# Substitutions in a minibinder against a colubrid caspase recruitment domain protein

The target was caspase recruitment domain-containing protein 17 isoform X1, from Colubridae.

Target sequence, possibly a single domain: MADKKLGEVRTEFIKRVNKTIIKQLLDELLCVGIMSDEEVEEVNVTDKTQDQARILIDNVRKKGPEASRRFIVFLLDRNAFLAEQLDLQAFTAVMLNLLGSACQKFRKSLT

Starting binder sequence: NNFAYLSPRERRRYLRIAKRIMLEISAGDEEPSVSEMYKILRRIARDEGISLSDVLIIVYTFILNP

All structures and binding outcomes described here came from computed models of the complex, not from measurements.

Trial 1. Ser26 to Leu altered a residue in the binder's first helix that hydrogen-bonded to the backbone of target Cys103 and, through its own backbone, to Arg107. Predicted binding was essentially unchanged, and the starting design remained the reference. Leucine kept the Arg107 bond and lay against target Cys103, Phe106 and Arg107. The added packing may have offset the loss of the Cys103 bond and of a salt bridge between binder Asp29 and target Arg107.

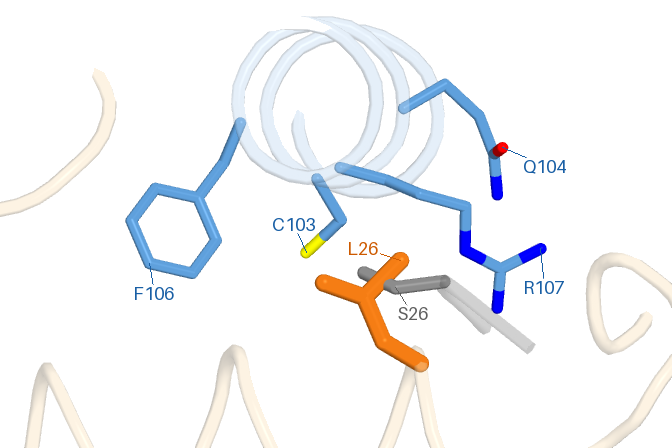
Ser26 to Leu, with the old side chain in gray, the new one in orange, and target Cys103, Gln104, Phe106 and Arg107 in blue. Only one of the repeated predictions is pictured each time, with dashes for its possible hydrogen bonds; some don't hold up in repeat predictions, and the text doesn't count them.

Trial 2. In the binder's second helix, Val34 to His replaced a side chain resting on target Leu96. The calculation favored the substitution, and this design became the reference. Histidine still touched Leu96, reached target Ala93 and hydrogen-bonded to Asn97. Its ring offers both a packing surface and polar nitrogens, which probably suited this mixed patch.

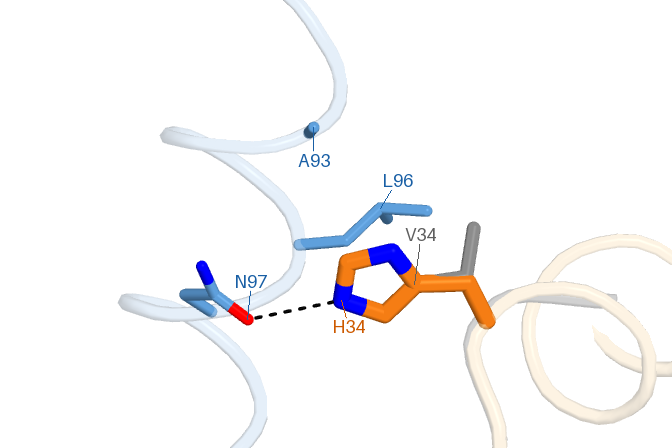
Val34 to His near target Ala93, Leu96 and Asn97, with the old binder superimposed on the new pose.

Trial 3. Glu31 to Met changed a binder loop residue that lay against target Gly100. Predicted binding stayed about level, so the reference was kept. Methionine extended the contact to target Cys103 and Gln104, but a flexible side chain on a loop may gain little from touching more surface.

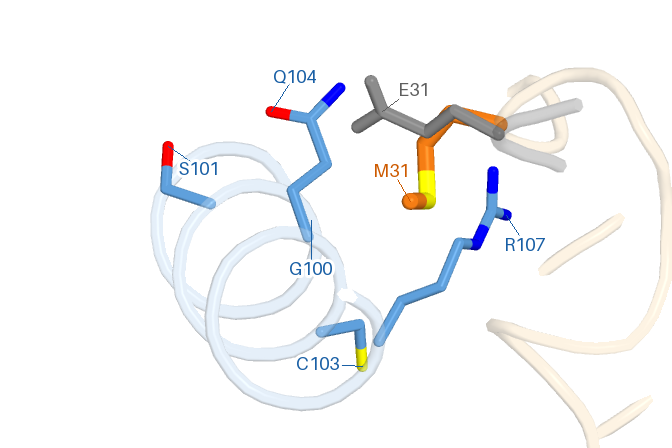
Glu31 to Met beside target Gly100, Cys103 and Gln104.

Trial 4. Tyr60 to Leu, in the binder's third helix, removed a ring that contacted target Arg69 and Met95. Predicted binding improved, and the substitution was carried forward. Leucine retained both partners and added target Phe91, while binder Ser53 gained a hydrogen bond to target Asp77. The smaller, wholly nonpolar side chain may have fitted better beside Phe91 and Met95.

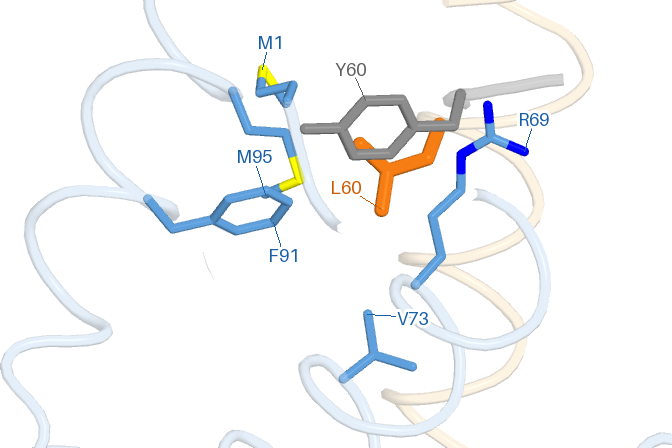
Tyr60 to Leu among target Arg69, Val73, Phe91 and Met95.

Trial 5. Asp29 to Thr took the charge from a binder loop residue that, in the reference, only grazed target Arg107. The calculation showed no clear preference, and aspartate stayed. Threonine made equally little contact. The starting salt bridge had already disappeared in trial 2, so there was probably little to lose.

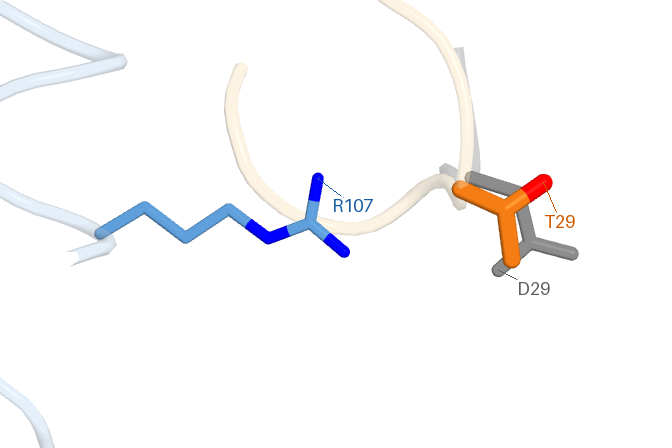
Asp29 to Thr near target Arg107.

Trial 6. Leu64 to Phe enlarged a residue in the binder's third helix that leaned on target Leu98. Predicted binding was sharply reduced, and the reference stood. Phenylalanine touched target Met95, Leu98 and Leu99, while binder Met37 lost contact with target Gly100. These contacts did not readily explain so large a drop, although the rigid ring may have crowded the helices.

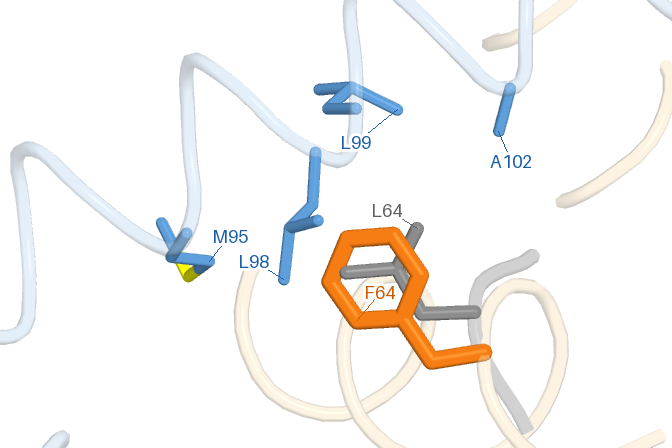
Leu64 to Phe with target Met95, Leu98, Leu99 and Ala102.

Trial 7. Also in the third helix, Ile57 to Phe replaced a side chain touching target Arg69, Arg70 and Val73. This substitution was favored by the calculation and joined the reference. The ring kept both arginines and exchanged Val73 for target Glu66, while binder Leu56 gained contact with target Leu76. A flat aromatic face can lie well against long charged side chains, which perhaps outweighed a new close approach between negatively charged binder Asp54 and target Glu28.

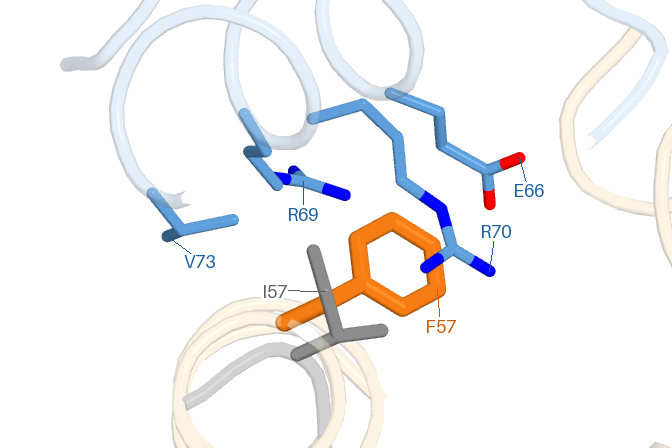
Ile57 to Phe beside target Glu66, Arg69, Arg70 and Val73.

Trial 8. Leu52 to His put a polar ring at a third-helix position that sat against target Asp77. The calculation strongly disfavored it, so leucine was retained. Histidine scarcely reached Asp77, binder Ser53 lost its backbone hydrogen bond to that residue, and binder Leu56 parted from target Leu76. A nonpolar residue here may have helped seat this end of the helix.

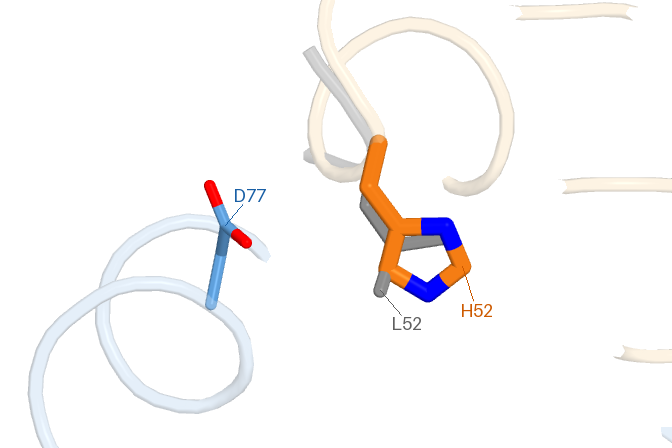
Leu52 to His near target Asp77.

Trial 9. Leu41 to Gln, in the binder's second helix, changed a residue in only glancing contact with target Leu96 and Leu99. Predicted binding fell steeply, and the substitution was dropped. Glutamine touched them just as lightly, but the links from binder Ser53's backbone to target Asp77 and from binder Leu56 to target Leu76 were again lost. Leucine may have mattered mainly by supporting the binder's own hydrophobic core.

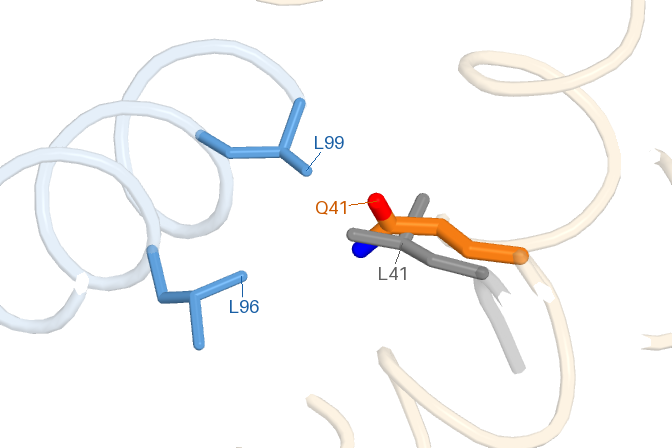
Leu41 to Gln near target Leu96 and Leu99.

Trial 10. Leu41 to Phe replaced the same leucine, at the fringe of target Leu96 and Leu99, with a larger hydrophobic residue. Predicted binding was reduced, and leucine stayed. The ring packed against both target leucines, but binder Leu56 lost target Met95. Together with the glutamine result, this suggested that both size and nonpolar character mattered here.

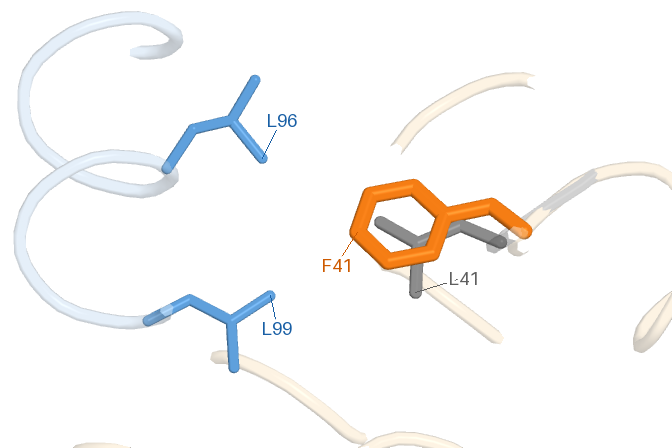
Leu41 to Phe with target Leu96 and Leu99.

Trial 11. Leu56 to Ala shortened a third-helix side chain nestled among target Val73, Leu76 and Met95. A large reduction in predicted binding left the reference in place. Alanine reached only Val73, probably leaving a hydrophobic hollow unfilled, and binder Ser53 lost its backbone bond to target Asp77.

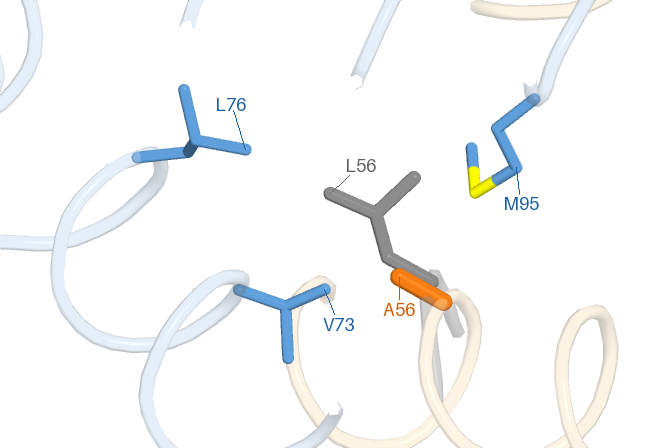
Leu56 to Ala with target Val73, Leu76 and Met95.

Trial 12. Ser53 to Ala removed the hydroxyl from a third-helix residue that touched target Val73 and Asp77 and bonded to Asp77 through its backbone. Predicted binding was practically unchanged, and serine remained. Alanine preserved these interactions and added contact with target Phe74. The hydroxyl seemed dispensable, as expected when a hydrogen bond comes from the main chain.

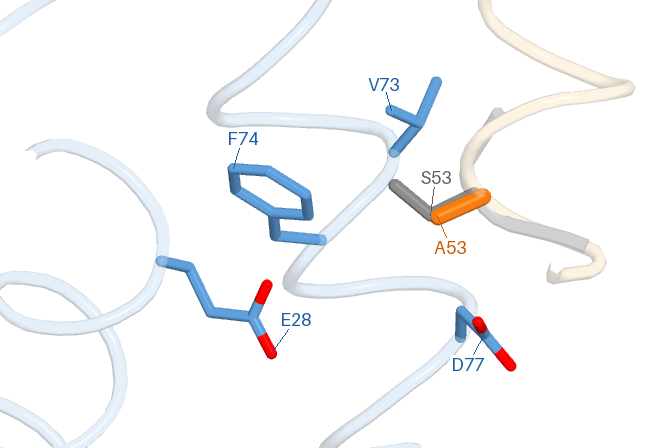
Ser53 to Ala beside target Val73, Phe74 and Asp77.

Trial 13. Tyr5 to Glu placed an acid in the binder's N-terminal loop, where tyrosine had rested on target Gly33 and Ile34. It was heavily disfavored by the calculation and was not kept. Glutamate found no lasting partner on the target, probably because a carboxylate could not replace a broad ring on this nonpolar patch.

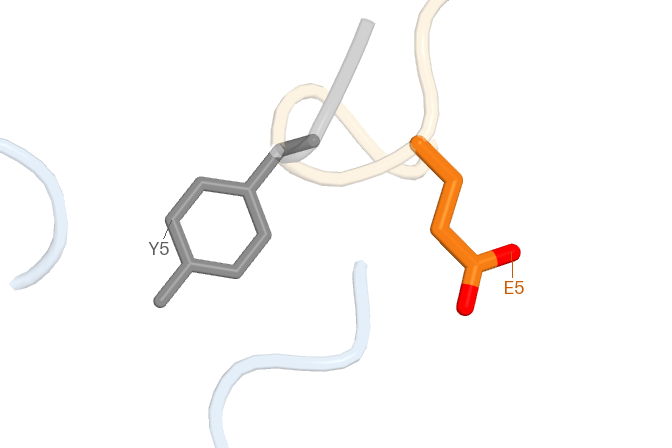
Tyr5 to Glu, with the old binder superimposed on the new pose and no target residue near enough to draw.

Trial 14. Leu56 to Trp added bulk where the binder met target Val73, Leu76 and Met95. Predicted binding was greatly reduced, and the reference held. Tryptophan kept Val73 and Met95 but traded Leu76 for target Thr92 and Leu96. Binder Ser53 lost its backbone bond to target Asp77, and binder Val59 and Leu60 lost target Met95 and Phe91, respectively. Whereas alanine had seemed too small, tryptophan probably wedged the helix out of position.

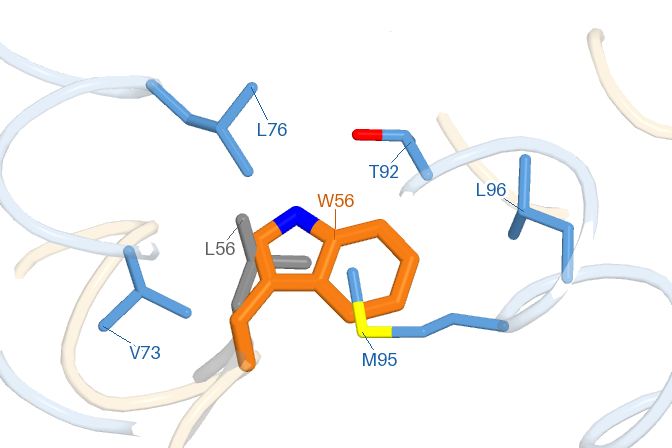
Leu56 to Trp among target Val73, Leu76, Thr92, Met95 and Leu96.

Trial 15. Phe3 to His, Met22 to Leu and Gly28 to Tyr were made together. In the binder's loops, Phe3 had brushed target Glu66 and the Gly28 backbone had bonded to target Arg107, while first-helix Met22 had packed against target Cys103 and Phe106. The combination improved predicted binding and became the reference. Each new residue kept its predecessor's contacts. Elsewhere, binder Ser26 regained its bond to target Cys103, binder Leu41 settled against target Leu99, and binder Tyr38 lost target Leu96. Small shifts in fit may have helped, but no single substitution could be credited.

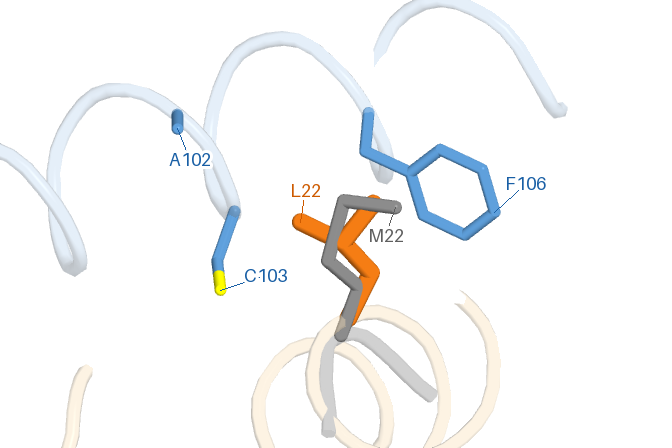
Met22 to Leu beside target Ala102, Cys103 and Phe106.

Trial 16. Leu52 to Phe changed a third-helix residue that now only skimmed target Asp77. Predicted binding hardly moved, so the reference was retained. Phenylalanine made fuller contact with Asp77, and binder Tyr38 regained target Leu96. Since phenylalanine was tolerated and histidine had not been, hydrophobic character probably mattered more here than exact shape.

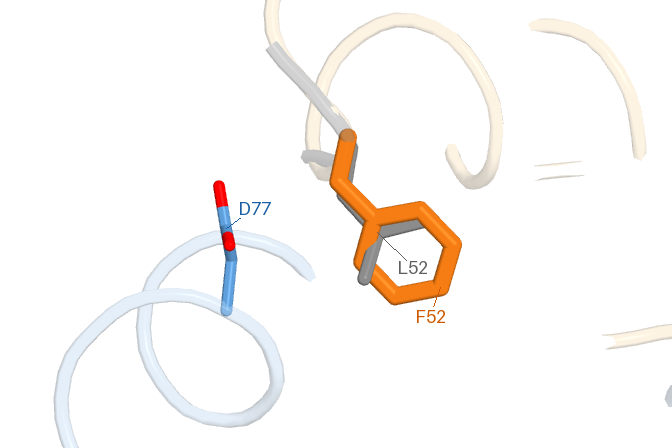
Leu52 to Phe near target Asp77.

The best design overall came from trial 15, with predicted binding greatly improved over the start and a confidently modelled interface. It carried Phe3 to His, Met22 to Leu, Gly28 to Tyr, Val34 to His, Ile57 to Phe and Tyr60 to Leu.

Final binder sequence: NNHAYLSPRERRRYLRIAKRILLEISAYDEEPSHSEMYKILRRIARDEGISLSDVLFIVLTFILNP

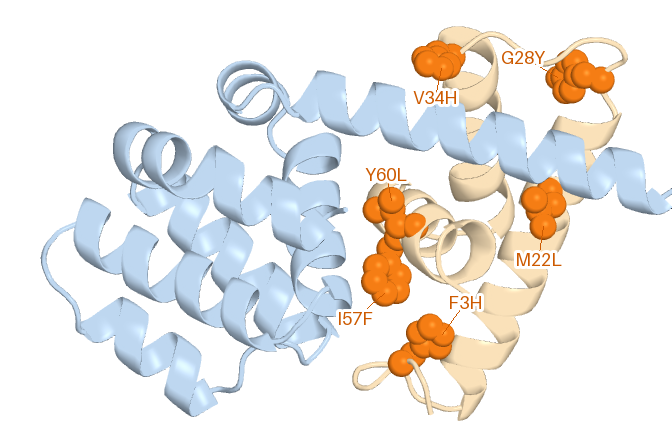
The whole final complex, with the target in pale blue, the binder in pale orange and side chains that differ from the start as orange spheres.

For this target, the predictions favored a binder that covered the hydrophobic surface from target Phe91 to Phe106, along with Val73 and Leu76, using mostly medium-sized nonpolar side chains. Binder leucines 56, 60 and 64 were preferred to the alternatives tried, while first-helix Ile21, Leu22, Leu23 and Ile25 covered target Leu99, Cys103 and Phe106. Rings were favored around the edges: binder Phe57 against target Arg69 and Arg70, binder His34 bonding to target Asn97, and binder Tyr5 on target Gly33 and Ile34. Binder positions 26, 29, 31 and 53 tolerated the substitutions tested without benefit. The calculations argued against polar residues at binder positions 41 and 52, an acid at 5, a very small side chain at 56, and bulky aromatics at 41, 56 and 64, even when they touched more of the target.